# A Helical Minibinder Against a Lasso Peptide B2 Protein

A cysteine sits among hydrophobic side chains at the binding site on the target, the lasso peptide biosynthesis B2 protein from Alphaproteobacteria. The structures and binding effects described here were computed, not measured.

Target sequence: MRASQVLEMLPFRWHLWIVARYLPVLAKRSPLKRLLDFATPARTVPAYEALSAEVILQAVTEVTARPLRMRGRRCLREGLLAFRFLSLAGYRPVLHFGLLPDTARSDHPRAHCWVDLDGRTVLNPATVRTVELFSYNGQGVGSAPEGLRFEDADA

Starting binder, 69 residues: QEEEEELSEEEFELMDEFFKENPEGRKIGYAMAQAIFMDGDTSMRKEFKKLRELFLEKIKEREREEEEQ

The predicted pose of the binder on its target:
Amino acid sequence: MRASQVLEMLPFRWHLWIVARYLPVLAKRSPLKRLLDFATPARTVPAYEALSAEVILQAVTEVTARPLRMRGRRCLREGLLAFRFLSLAGYRPVLHFGLLPDTARSDHPRAHCWVDLDGRTVLNPATVRTVELFSYNGQGVGSAPEGLRFEDADA
Amino acid sequence: QEEEEELSEEEFELMDEFFKENPEGRKIGYAMAQAIFMDGDTSMRKEFKKLRELFLEKIKEREREEEEQ
């Protein structure tokens, strides 16, 4: 039985608490592709389908209130957690990555990560318009607006 | 002294289109997100400069195509 299947047998709050602590460790040693794969469940968890998106998002913000091991990457951590648990509950979130336009000409560019449900931003809304770098829906190759296949990313 | 220049509305739209609609642009957008978010990339500035050059080349191609129509 894979570790992901064991986690999916747990109550929502336990599962979220564990993953929130695990993600910073994974991020330290893995490329972005591995994080996206981890955040993309193979199936829903029936026990989580009764949870509203609001309850899930509130829980995510609560477990990430402390900037533990992912200092400076809080929006990525929150986005990955929200993407995973909204997906497990049967929602179809989209994870977005955008470049902050006033850093586009800088040698030190900055980016932002946010989550949409049904075309509405539900987590980490940007305070300024961003240049979208890519979006990720986790449900298949070539989904709009995603054109990127991850087979070119090395591990 | 370095100048900080905001993107013009035209530049913003072209950059946004490049990453959204061009398959190569989507690969570059992913690489930029990885460079920004995943620590330890000492070549991040070099990679970003390469991506800016590709973006500028795409703008020139678009302008040439528009003149030929």

That cysteine, Cys75, lay against Phe37 in the second of the binder's three helices. Helix 1 crossed the target's Pro101 and Val131, and helix 3 met its loop around Pro109. Each variant was made from, and compared with, the baseline, the best design so far. Edited residues are always the binder's, and their contact partners the target's.

## The N-terminal loop and its surroundings

The first variant, Leu7 to Val with Phe12 to Glu, was predicted to bind more tightly. In the N-terminal loop, Val7 kept Pro101, lost Ala104 and made backbone hydrogen bonds to Asp102 and Arg129. In helix 1, Glu12 traded some packing for a salt bridge with Arg129. Both edits entered the baseline.

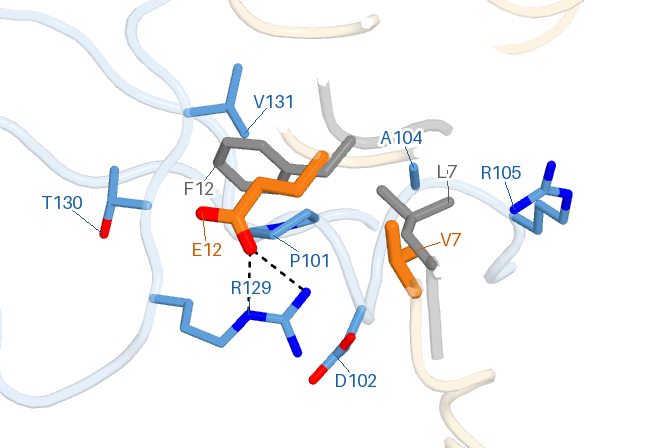
Phe12 to Glu and Leu7 to Val near the target's Pro101, Asp102 and Arg129, with old side chains gray, new ones orange and target residues blue. Each close-up shows one of several predicted models, with close polar atoms joined by dashes; the text follows the consensus of the predictions, so the two can differ.

Val7 to Leu with Ile28 to Val was computed to be unfavorable. Leu7 regained Ala104 but lost those backbone bonds, suggesting that the shorter valine let the loop lie closer. Position 28, in helix 2, lost only a glancing contact with Leu148.

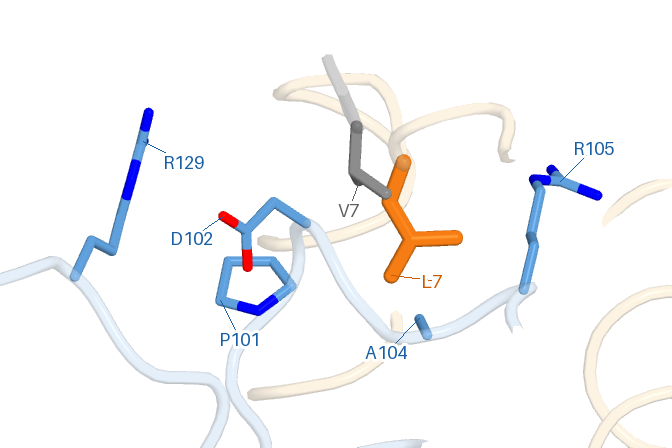
Val7 to Leu near the target's Pro101, Asp102 and Ala104.

Gln1 to Met, Glu3 to Arg and Met38 to Gln gave weaker predicted binding. The loop residues had only grazed the target. In helix 2, Gln38 exchanged packing against Ala27, Leu32 and Leu35 for a hydrogen bond to the Ser30 backbone, probably a poor trade on a nonpolar patch.

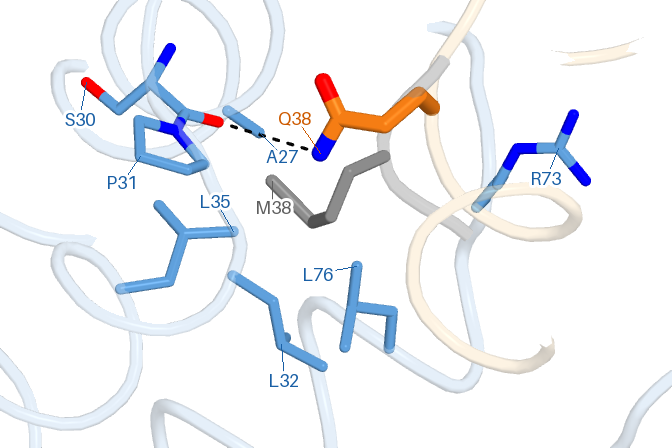
Met38 to Gln near the target's Ala27, Ser30, Leu32 and Leu35.

## The loop around Arg105 and the neighboring strand

Phe48 to Tyr with Glu68 to Ala, both in helix 3, left predicted binding about the same. Tyr48 kept Pro109 and added a hydrogen bond to the Ala104 backbone, without evident benefit. Position 68 made no lasting contact. The baseline stood.

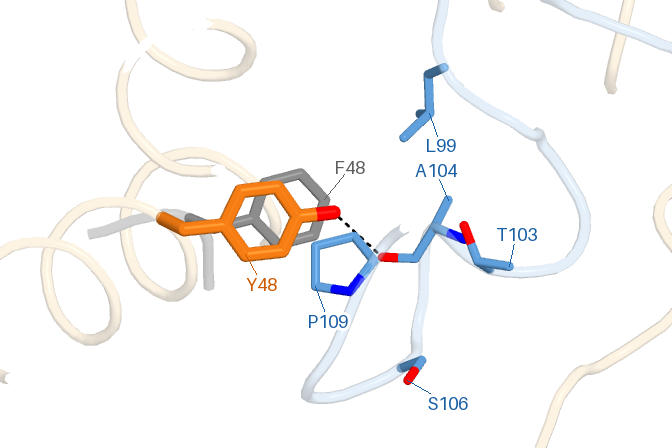
Phe48 to Tyr near the target's Ala104 and Pro109.

A variant with Glu11 to Asp, Met15 to Tyr and Gln34 to His was predicted to bind more weakly. In helix 1, the shorter Asp11 lost the Arg105 salt bridge and Tyr15 lost Val131. In helix 2, His34 packed against Pro31 and Leu32 but gave up the hydrogen bond to Leu32's backbone. The binder also shifted, obscuring which loss mattered.

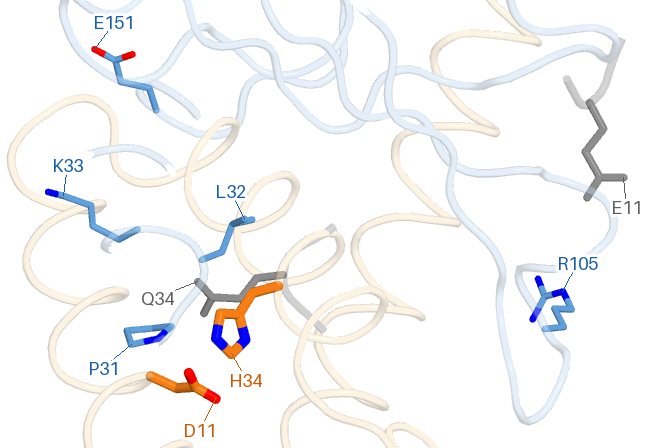
Gln34 to His and Glu11 to Asp with the target's Pro31, Leu32 and Arg105.

Glu12 to Tyr, Tyr30 to Phe and Phe48 to Tyr were together computed to be favorable. Tyr12 gave up the salt bridge but covered Pro101, Arg129, Thr130 and Val131, and hydrogen-bonded to the Thr130 backbone. In helix 2, Phe30 lost a hydrogen bond to Lys33 but extended its packing to Ala144 and Pro145. Tyr48 again bonded to Ala104. Broader packing may explain the gain, and all three edits were carried forward.

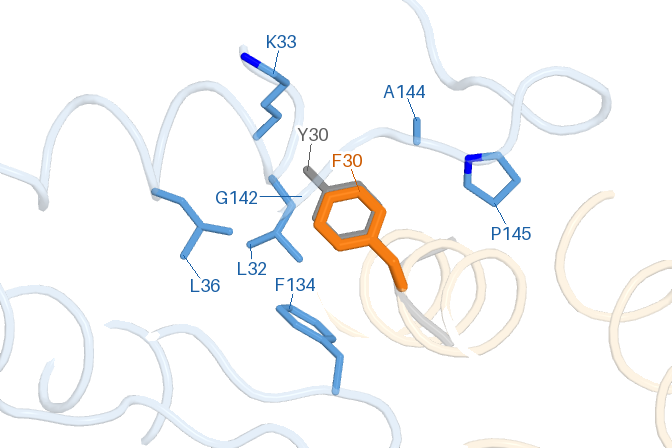
Tyr30 to Phe near the target's Leu32, Lys33, Phe134 and Pro145.

Predicted binding hardly moved with Glu9 to Asp and Lys27 to Glu, which were not kept. Asp9, in helix 1, preserved a salt bridge with Arg129, while position 27, in helix 2, switched from Pro145 to Leu148.

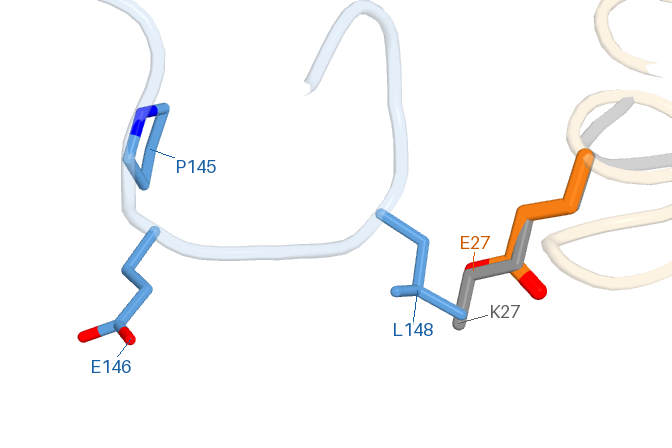
Lys27 to Glu near the target's Pro145 and Leu148.

## The hydrophobic center and its rim

Tyr12 to Ile, Phe19 to Met and Ala33 to Tyr were computed to be strongly unfavorable. Ile12 lost Thr130 and Val131, and Met19, also in helix 1, lost Val131. In helix 2, Tyr33 reached beyond Phe134 to Leu32, Phe97, Ala111 and Leu133, but the binder's Phe37 lost Cys75. The large ring may have crowded a space suited to alanine.

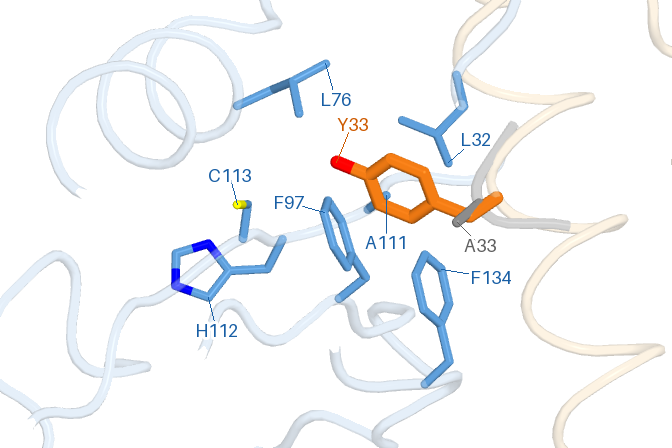
Ala33 to Tyr near the target's Leu32, Phe97, Ala111 and Phe134.

Glu9 to Asp with Met38 to Leu was computed to be neutral, leaving the baseline unchanged. Asp9 still paired with Arg129. Leu38 exchanged Ala27 for Pro31 and kept Leu32 and Leu35, so either hydrophobic side chain seemed to suit this patch.

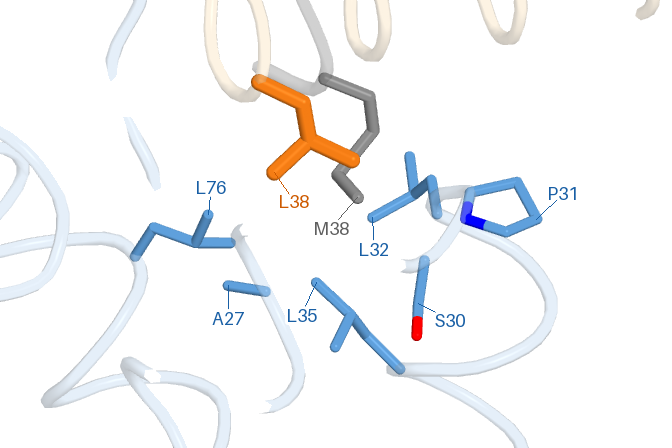
Met38 to Leu near the target's Ala27, Pro31, Leu32 and Leu35.

With Glu11 to Lys and Tyr48 to Ile, the binder was predicted to bind more weakly. Lys11 replaced a salt bridge with a like charge beside Arg105. Ile48 lost both Ala104 and Pro109, presumably lacking an aromatic ring's reach. Either could account for the decline.

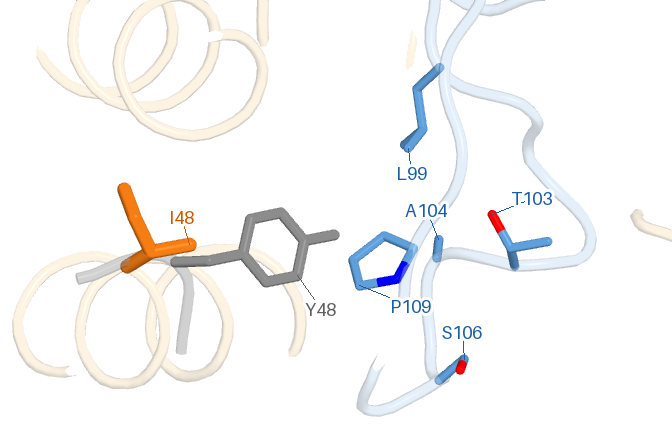
Tyr48 to Ile near the target's Ala104 and Pro109.

The combination of Asp16 to Leu, Gln34 to Leu and Met44 to Phe was computed to be unfavorable. Leu16, in helix 1, packed against Val131, and position 44, in helix 3, stayed clear of the target. Leu34 lost Pro31, Phe150 and the hydrogen bond to Leu32's backbone. As with His34, losing that bond may have been costly.

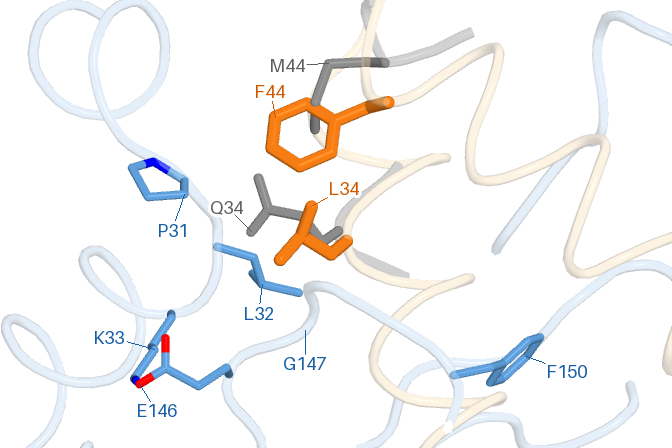
Gln34 to Leu and Met44 to Phe, with the target's Pro31, Leu32 and Phe150.

Asp16 to Lys, Met44 to Ser and Leu56 to Phe yielded tighter predicted binding. Lys16 lay against Val131, which aspartate had only brushed, and Ser44 made no lasting contact. In helix 3, the larger Phe56 added Ala104 to its packing against Arg105. No edit was isolated, and all three joined the baseline.

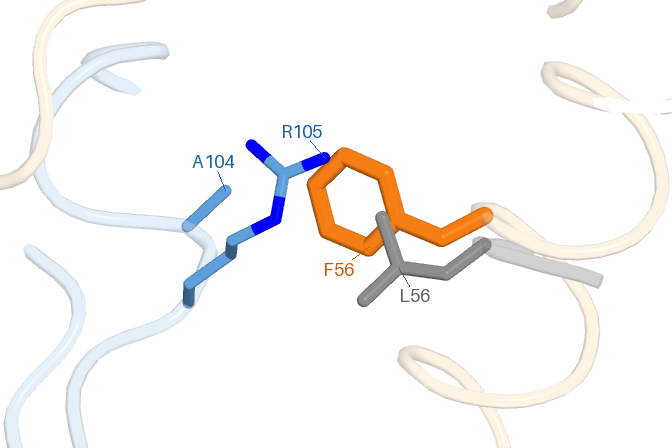
Leu56 to Phe beside the target's Ala104 and Arg105.

A variant carrying Phe19 to Tyr, Phe30 to Ile and Phe37 to Lys was predicted to bind far more weakly. Tyr19 kept its partners, while Ile30 lost Leu32 and Lys33. Lys37 left Cys75, Leu76, Phe97, Ala111 and His112 for backbone hydrogen bonds to Ala27 and Ser30, and the binder shifted. Replacing a ring with a charge in this hydrophobic pocket was the likeliest cause.

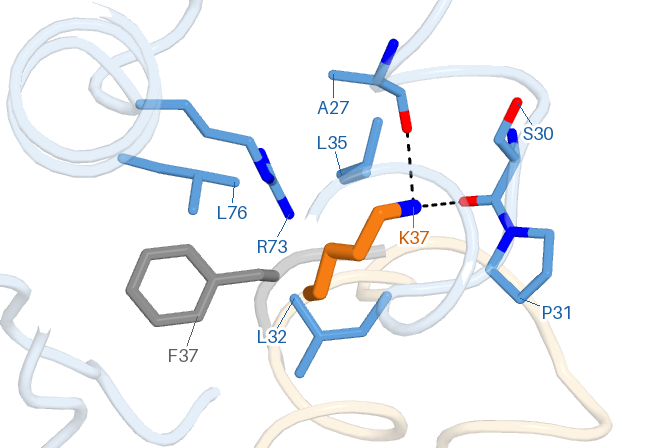
Phe37 to Lys near the target's Ala27, Ser30, Arg73 and Leu76.

## Helix 1 and the periphery

Glu2 to Asp, Tyr12 to Lys and Arg26 to Lys weakened predicted binding. Asp2 lost Ser106, and Lys26, in helix 2, only grazed Phe134. Lys12 formed a salt bridge with Asp102 but lost Thr130 and Val131 and placed a positive charge beside Arg129. The binder's N-terminal loop also lost its backbone bonds to Asp102.

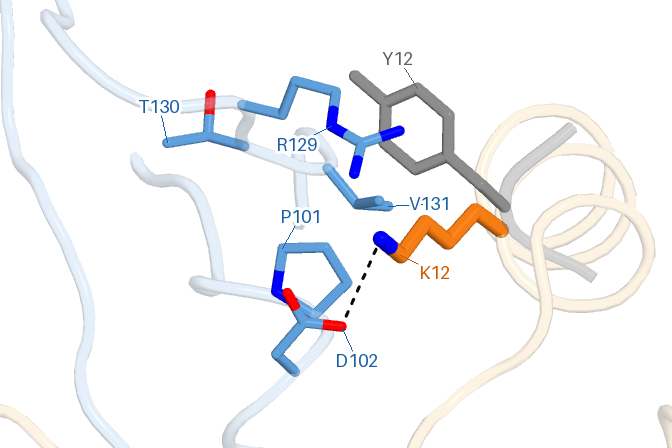
Tyr12 to Lys near the target's Pro101, Asp102, Arg129 and Val131.

Glu2 to Gln, Arg26 to Glu and Phe30 to Tyr made little computed difference and were set aside. Gln2 lost Ser106, and Glu26 had no lasting partner. Tyr30 kept Leu32 and Phe134 and regained the Lys33 backbone bond, suggesting that either ring served.

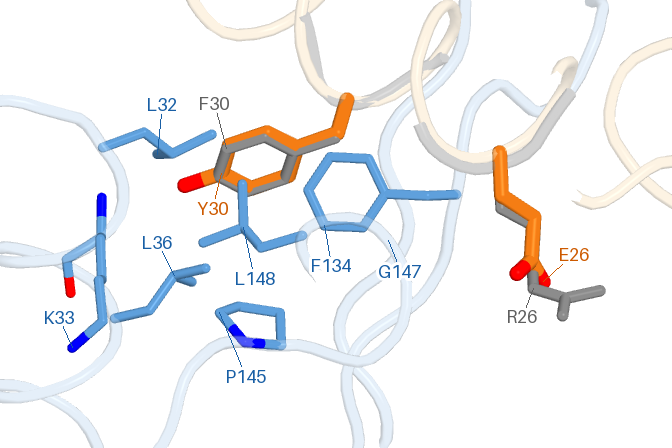
Phe30 to Tyr and Arg26 to Glu, with the target's Leu32, Lys33 and Phe134.

Glu4 to Asn with Tyr12 to Met was predicted to bind about as tightly as the baseline, which remained. Asn4 touched Asp102 as well as Thr103. Met12 lost the Thr130 hydrogen bond but, unlike isoleucine or lysine, still spanned Pro101, Arg129 and Val131. That coverage apparently mattered more than the bond.

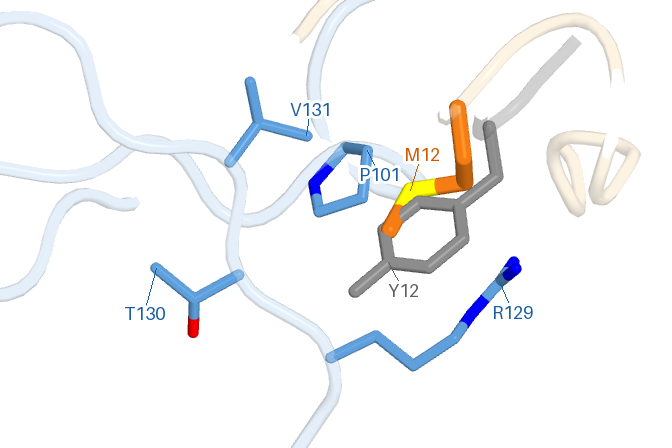
Tyr12 to Met near the target's Pro101, Arg129 and Val131.

No clear change in predicted binding followed Glu2 to Asp, Glu6 to Arg and Arg45 to Leu, and none was retained. Asp2 lost Ser106, and Arg6 only skimmed Asp102. In helix 3, Leu45 lost a hydrogen bond to the Asp107 backbone, while the binder's Lys49 replaced Arg52 as that aspartate's salt-bridge partner.

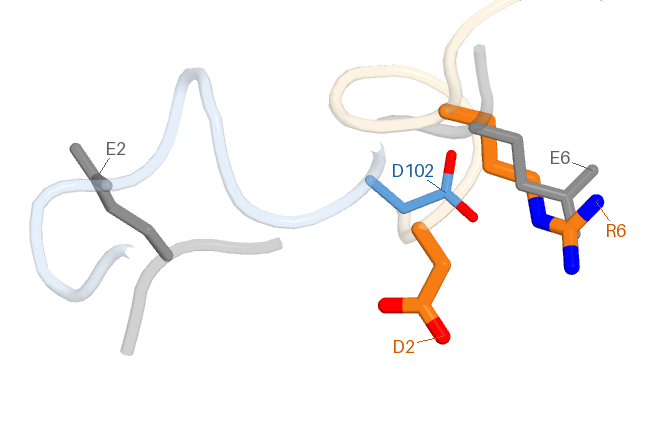
Glu2 to Asp and Glu6 to Arg with the target's Asp102, the old binder superimposed on the new pose.

Glu9 to Asp, Lys27 to Glu and Met38 to Leu were together computed to be neutral. Asp9 held Arg129, Glu27 hydrogen-bonded to the Leu148 backbone, and Leu38 again packed against Pro31, Leu32 and Leu35. The baseline stayed.

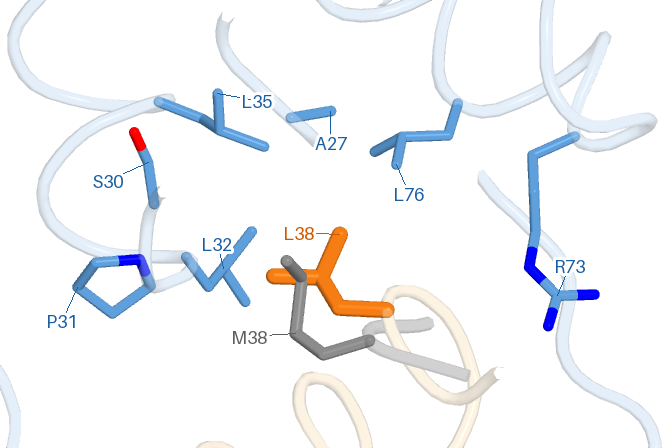
Met38 to Leu near the target's Pro31, Leu32 and Leu35.

Glu21 to Asn in helix 1 and Glu66 to Val in helix 3 gave a variant predicted to bind more tightly. Neither position steadily touched the target before or after, so the contacts do not explain the gain. Both edits were kept.

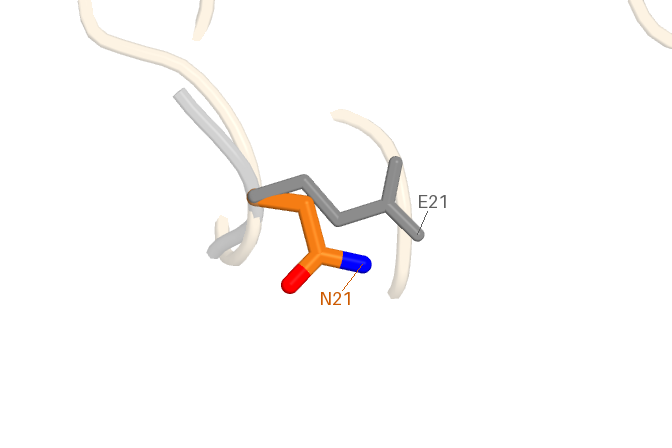
Glu21 to Asn, with no target residue close enough to be drawn.

## What the target asks of a binder

That variant was the best overall, predicted to bind far more tightly than the starting design.

Final binder: QEEEEEVSEEEYELMKEFFKNNPEGRKIGFAMAQAIFMDGDTSSRKEYKKLRELFFEKIKEREREVEEQ

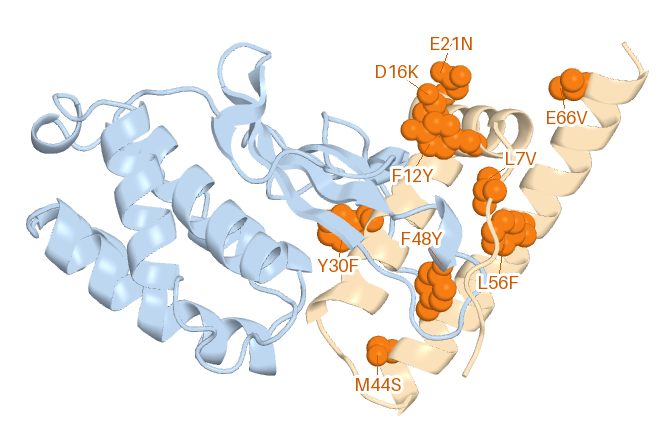
The final complex, with the target pale blue, the binder pale orange and side chains that differ from the start as orange spheres.

Because edits came in groups, preferences at single positions remain inferences. In the binder's helix 2, the predictions favor Phe37 in the Cys75 pocket, a small Ala33, an aromatic ring at 30, Gln34 for its bond to the Leu32 backbone, and Met or Leu at 38.

Elsewhere they favor Val7 in the loop, Tyr or Met at 12, and Met15 and Phe19 against the target's Val131. Acidic residues at 9 and 11 complement Arg129 and Arg105, with glutamate's length apparently needed at 11. Helix 3 is best served by an aromatic ring at 48 against Pro109, and perhaps Phe56 against Ala104.

The predictions argue against charged or polar side chains at 37 and 38, bulk at 33, isoleucine at 12, 30 or 48, and lysine at 11 or 12, beside the target's arginines.